# Shaping a minibinder against a thioesterase domain-containing protein

The starting design is a helical minibinder of 68 residues, lying across several strands and an adjoining loop of its target, a thioesterase domain-containing protein.

Target sequence: MDRKTLEVLSGKIQNDPYARFLGIELIEINKGYSKLRMPLKGCMQNFVGIAHGGAIFSLADHAFAAASNSHGTLAVALNMSITYISAPSEGSVLVAEAKEISLTPRTALYRIDVSTEDNKLIASCQGIVYRKKNSIPGID

Starting binder: EPDFSPEQRAHIRVLEQVAISALANDNAYQMKQLREFVESEPEENDAQLAALPTVKAAVAKYDARHGR

Co-folded model of the target and the binder:
């Protein structure tokens, strides 16, 4: 996959309407890798002031999608699991890194970690995709 | 029989968990995806993944339910 393909994919990732609604920002994307950030908004706290697990998962899921589709092949999620490790402080900025652990022509496994900018680990995820034969729309 | 790296063993374990969960929950969506994977006639490391007993069992259950 060439650099032009990554640029097109980068645009799709940055302009995802749900990611934009959440304030998710793309920091880096490479083959099998993504790094995203998301400032925690006040609306992402639950009624006791603890960061909402769904917001943390949404950031991790977007990083997983970016990394798994970074090869240009359409990748669909088979499973994703999340383990919540600690709660971020109010006003934190969260960073998700998705790293490709194992890649075959038809499946791939990812590790996704969500941390604060000062490297406090918030959540750890595993995600596995099925890689279809067709390309991501608009990359052909 | 081949020596798997720790990363490859993690891949095998997670795919087996998907197949086991699909069987336990009768998840036709995941079983169909596993069937598509097996039917792609994968080679190399994918052939080893497609040969896993759990994956084969999920595909067999899907085929039995859908008239194959």
């Amino acid at each position: 996959m060439d650099r032009k393909t990554l640029e097109v994919l980068s645009g799709k990732i940055q302009n995802d309407p749900y990611a934009r609604f959440l304030g998710i920002e793309l920091i880096e994307i490479n083959k099998g890798y993504s790094k995203l950030r998301m400032p925690l908004k006040g609306c992402m706290q639950n009624f006791v002031g603890i960061a909402h697990g769904g917001a943390i998962f949404s950031l991790a899921d977007h990083a997983f999608a970016a990394a798994s589709n970074s090869h240009g092949t359409l990748a669909v999620a088979l499973n994703m699991s999340i383990t919540y490790i600690s709660a971020p402080s109010e006003g934190s900025v969260l960073v998700a890194e998705a790293k490709e652990i194992s890649l075959t022509p038809r499946t791939a496994l990812y590790r996704i970690d969500v941390s604060t900018e000062d490297n406090k680990l918030i959540a750890s995820c595993q995600g596995i995709v099925y890689r279809k034969k067709n390309s991501i729309p608009g990359i052909d | 029989e081949p020596d798997f790296s720790p990363e490859q063993r993690a891949h095998i374990r997670v795919l087996e968990q998907v197949a086991i969960s699909a069987l336990a929950n009768d998840n036709a969506y995941q079983m169909k995806q596993l069937r598509e994977f097996v039917e792609s006639e994968p080679e190399e490391n994918d052939a080893q993944l497609a040969a896993l007993p759990t994956v084969k069992a999920a595909v067999a259950k899907y085929d039995a339910r859908h008239g194959r």

From binder helix 1, Glu7, Val14 and Leu15 cover a hydrophobic patch formed by target Ile101, Leu109 and Ile128, while His11 hydrogen-bonds to target Ser102 and Thr107. Helix 2 runs past target Leu78 and Tyr130, and Asp46 of helix 3 meets the target's turn from Thr104 to Arg106. All structures and effects on binding here are computed, not measured, and reflect a model's judgment of the predicted interface.

## The target's turn and the edge of helix 1

What happens when D46L replaces the binder's aspartate with leucine? The variant scores below the starting design. Asp46 hydrogen-bonds to target Thr104 and the backbone of Arg106, which a leucine side chain cannot do. That loss may be why the variant cannot be placed reliably on the target.

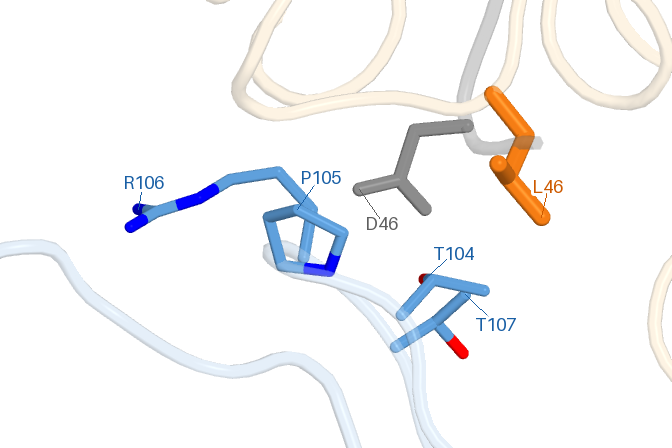
D46L beside target Thr104, Pro105, Arg106 and Thr107, with the old side chain gray, the new one orange and target residues blue. In every panel, a dashed line is a polar contact in that particular model; the description keeps to bonds found in a majority of the models.

How does E7V, from glutamate to valine in helix 1, fare? It outperforms the start in silico and becomes the working design. Val7 still touches target Ile101 and adds Ser102. Farther away, binder Gln33 gains contact with target Tyr130 and a hydrogen bond to Lys132, so the benefit may not be local.

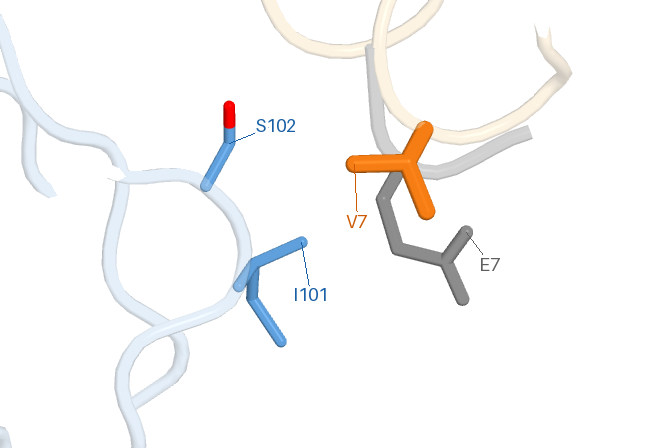
E7V with target Ile101 and Ser102.

## Helix 2 along target Tyr130 and Lys132

Binder Lys32 now sits near target Lys132, so what does reversing its charge with K32E do? The change is predicted to be deleterious. The like charges no longer meet, but Glu32 finds no lasting partner, and binder Gln33 loses its hold on target Tyr130 and Lys132. Such losses may outweigh any relief from repulsion.

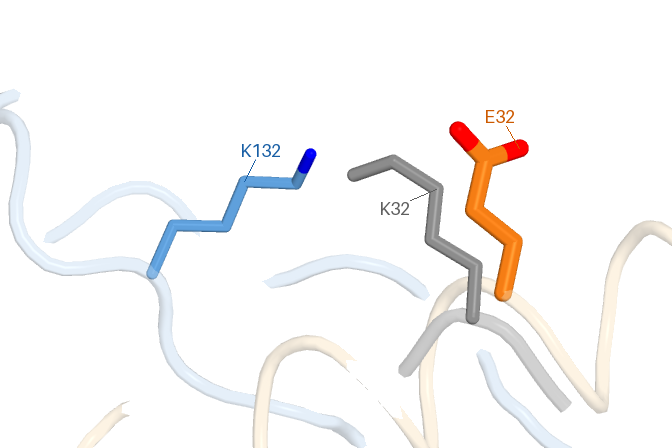
K32E and target Lys132.

What if F37N trades an aromatic ring for a small amide? Binding is predicted to weaken greatly. Binder Phe37 rests against target Arg106 and Tyr130, whereas the asparagine variant has no dependable bound arrangement. The ring probably supplies a broad nonpolar surface that asparagine lacks.

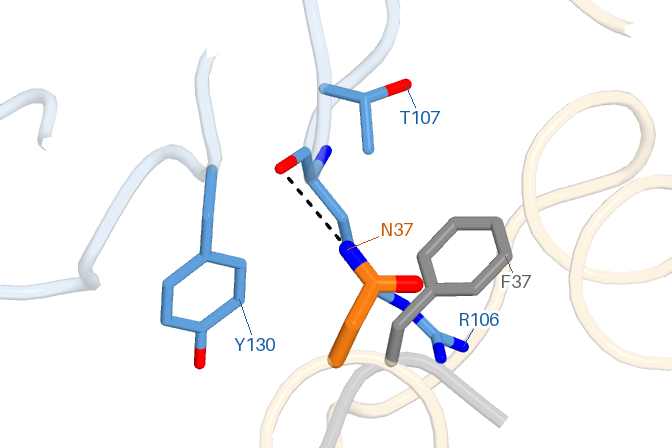
F37N among target Arg106, Thr107 and Tyr130.

And E36K, a charge reversal next door? It underperforms the working design in silico. Binder Glu36 hydrogen-bonds to target Tyr130, while Lys36 merely leans on it. The bond from binder Gln33 to target Lys132 also goes, perhaps because added positive charge displaces that lysine.

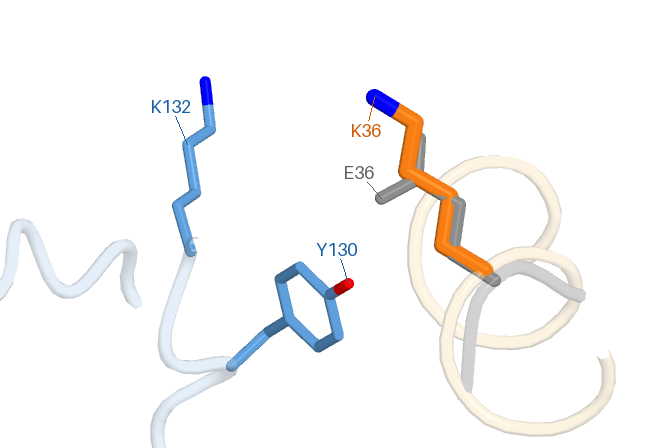
E36K near target Tyr130 and Lys132.

## Helix 3 beside target Thr104

Binder Ala47 has no consistent contact with the target, so what comes of A47V? This variant scores far above the working design and takes its place. Val47 reaches target Thr104, and its neighbors rearrange: binder Gln48 takes over from Asp46 in hydrogen-bonding to Thr104, Asn45 also meets that threonine, and Ser40 meets target Arg106. A little extra bulk appears to reseat this whole segment.

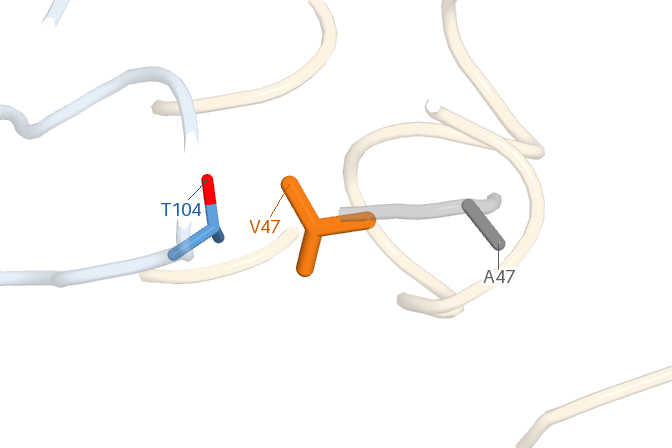
A47V at target Thr104, with the old binder superimposed on the new pose.

## Helices 1 and 2 across the strands

What does a ring in place of glutamine, Q33F, do in helix 2? The variant is predicted to bind more weakly. Phe33 touches target Val76, Leu78 and Tyr130, just as Gln33 does, but cannot hydrogen-bond to Lys132. Binder Glu36 also shifts its salt bridge from target Lys132 to Arg106. Glutamine seems to suit a site where nonpolar surface borders a charge.

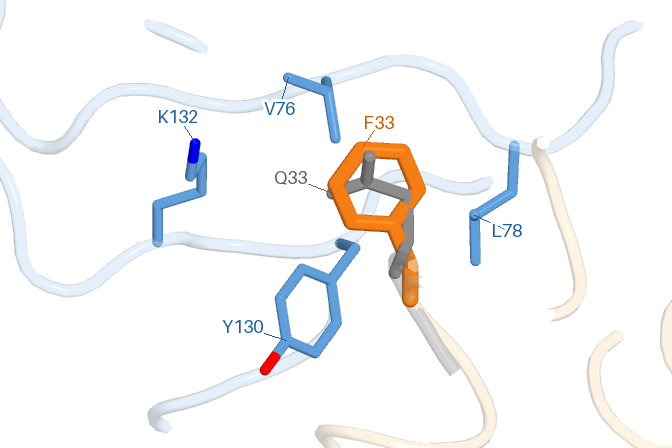
Q33F with target Val76, Leu78, Tyr130 and Lys132.

How does exchanging one polar ring for another, H11Y, turn out? It is predicted to be strongly deleterious. Binder His11 hydrogen-bonds to target Ser102 and Thr107 while nestling against Ala108 and Leu109. Tyrosine yields no trustworthy placement, plausibly because its longer side chain cannot match that geometry.

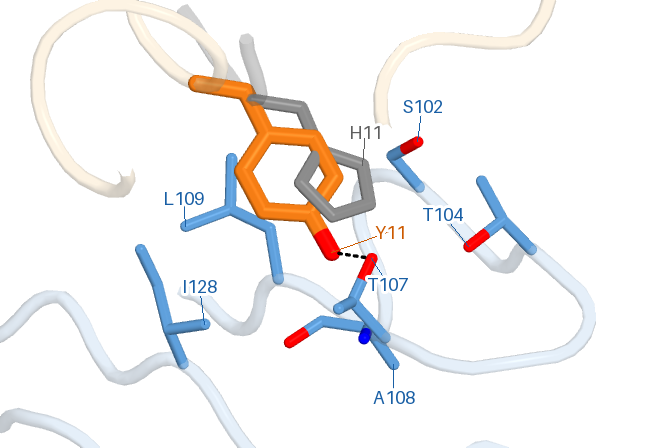
H11Y amid target Ser102, Thr107, Ala108 and Leu109.

What does E36K do now that Val47 is present? It again scores below the working design. In this round binder Glu36 has a salt bridge to target Lys132. Lys36 keeps the contact with target Tyr130 but replaces that attraction with neighboring positive charges, a likely reason for the decline.

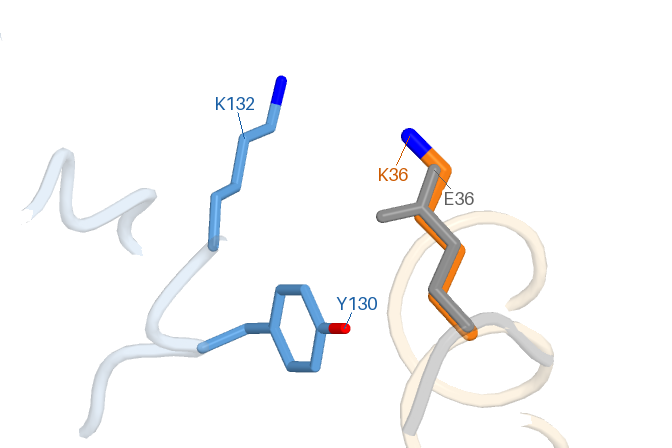
E36K in the Val47 design, with target Tyr130 and Lys132.

What about a lysine elsewhere on helix 2, Q30K? The change is predicted to be about neutral and is not kept. Both side chains hydrogen-bond to the backbone of target Leu78, suggesting that either donor serves. Lys30 also lies against Leu78, while binder Gln33 loses touch with target Val76 and Tyr130.

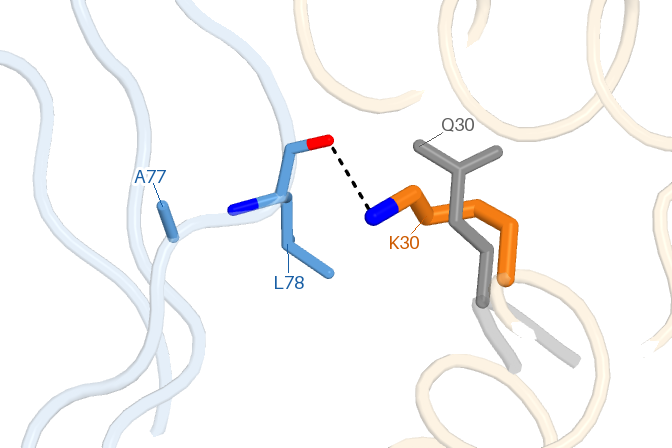
Q30K alongside target Ala77 and Leu78.

What follows if V7E restores the original glutamate? The variant outperforms the working design in silico and is carried forward. Both residues touch target Ile101, and the contacts do not explain the gain. Since valine is favored before A47V and glutamate afterward, the preference may depend on the rest of the binder.

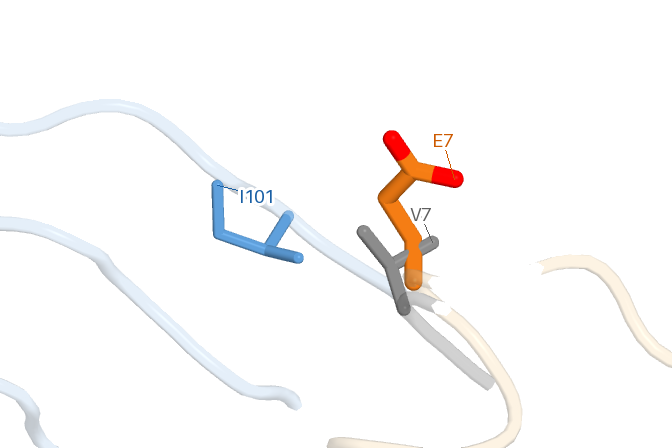
V7E against target Ile101.

## Around target Ser102 to Arg106

How does Q48L, from amide to hydrocarbon in helix 3, affect the design? It is predicted to weaken binding sharply. Leu48 still contacts target Thr104 and Arg106, but loses glutamine's hydrogen bonds to the threonine and the arginine's backbone. As with D46L, this turn seems to need a polar partner.

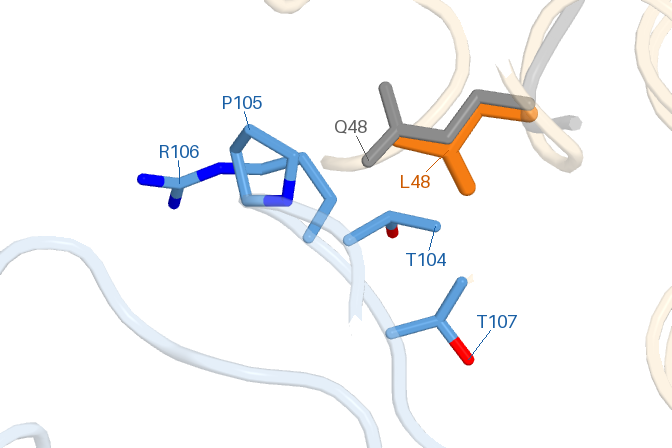
Q48L at target Thr104, Pro105, Arg106 and Thr107.

Does adding a negative charge to helix 1 with Q8E matter? The variant scores about level with the working design, so Gln8 stays. Either side chain only grazes target Ser102, which probably leaves little to gain or lose.

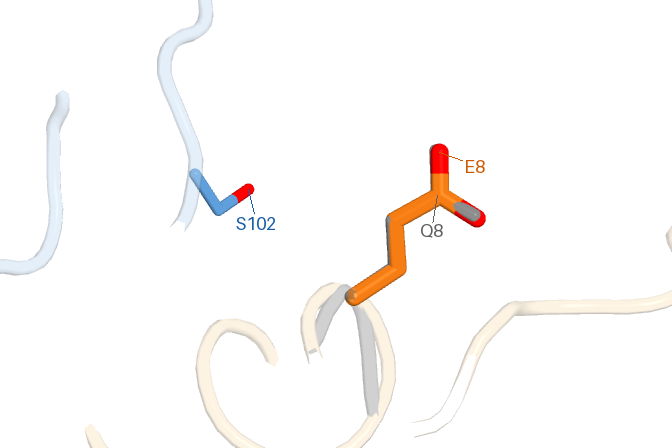
Q8E near target Ser102.

What does N45Y do in the binder loop before helix 3? It underperforms by a wide margin in silico. Asn45 touches target Thr104 and Pro105, but Tyr45 keeps only Thr104. Binder Val47 leaves that threonine, Gln48 loses its hydrogen bond there, and Asp46 resumes its earlier bonds. The bulky ring apparently undoes the arrangement that comes with A47V.

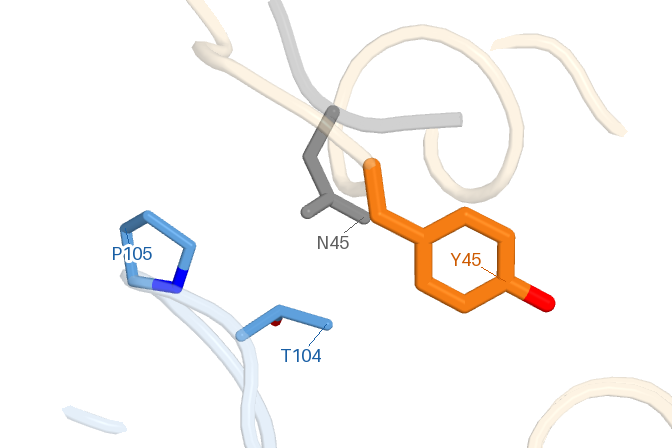
N45Y with target Thr104 and Pro105.

## The surface around target Thr107 and Ile128

What if F37M puts a flexible nonpolar chain where the ring sits? It scores below the working design. Met37 retains target Arg106 and Tyr130 and adds Thr107, though binder Ser40 parts from Arg106. The penalty is milder than asparagine's in the earlier round, suggesting that both nonpolar character and ring shape count.

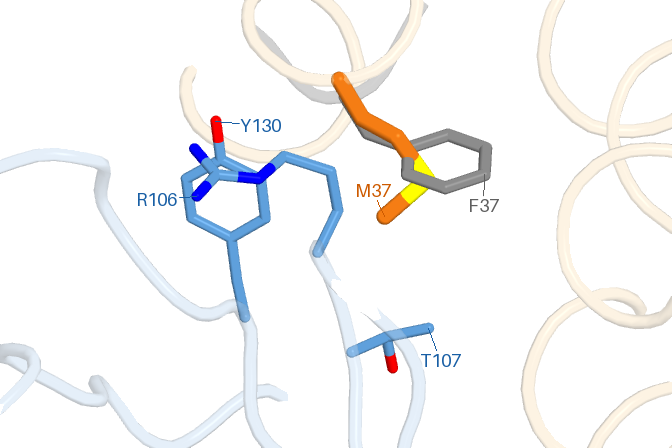
F37M beside target Arg106, Thr107 and Tyr130.

How does helix 1 respond to proline, through L15P? The variant is predicted to bind far more weakly. Binder Leu15 lies against target Ile128, and with proline the binder's position becomes uncertain. Proline shortens the side chain and lacks the backbone NH a helix uses, so either lost contact or distortion could be responsible.

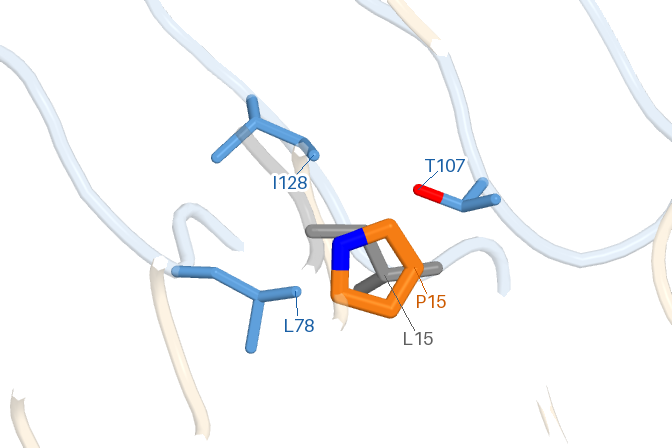
L15P overlaid on the earlier design's pose, with target Leu78, Thr107 and Ile128.

And what of H11R, which offers a different hydrogen-bond donor? It scores far below the working design. No convincing pose emerges to replace the one in which binder His11 bridges target Ser102 and Thr107. Taken with H11Y, this suggests that histidine's compact shape matters along with its polarity.

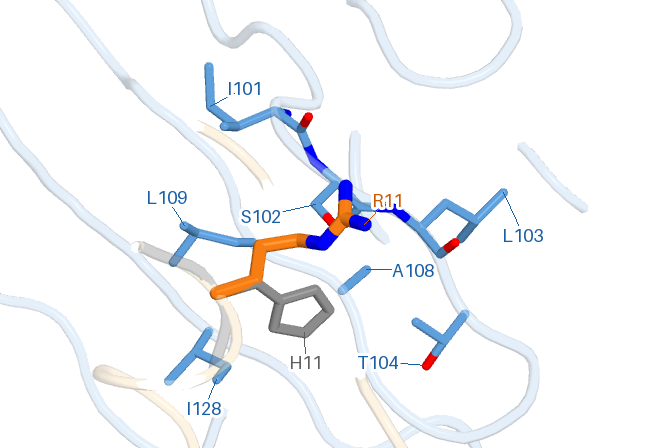
H11R overlaid on the earlier design's pose, with target residues including Ser102, Ala108 and Leu109.

## What this target wants from a binder

The best design overall is the one left by V7E, and it scores far above the start. Because the changes at position 7 cancel, A47V is its only difference from the starting sequence.

Final binder: EPDFSPEQRAHIRVLEQVAISALANDNAYQMKQLREFVESEPEENDVQLAALPTVKAAVAKYDARHGR

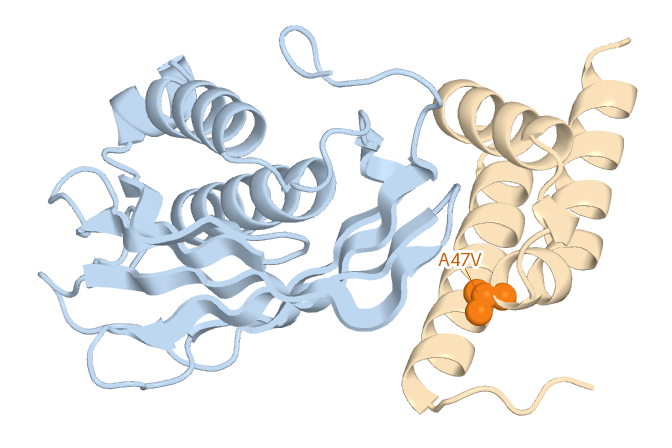
The final complex, with the target pale blue, the binder pale orange and the side chain changed by A47V as orange spheres.

On helix 1, the predictions favor histidine at position 11, bonded to target Ser102 and Thr107, with nonpolar Val14 and Leu15 covering target Ile128. On helix 2, they favor an aromatic ring at 37 against target Arg106 and Tyr130, plus glutamine at 33 and an acid at 36 to engage target Lys132. Around target Thr104, they favor compact Asn45, the modest nonpolar bulk of Val47 and the hydrogen-bonding amide of Gln48.

Binder positions 8 and 30 tolerate the polar alternatives tried, and position 7 appears to depend on context. The predictions argue against longer side chains at 11, proline at 15, glutamate at 32, lysine at 36 and a bulky ring at 45. They also disfavor replacing the hydrogen-bonding side chains at 33, 46 or 48 with hydrophobic ones, even where the replacement covers much the same surface.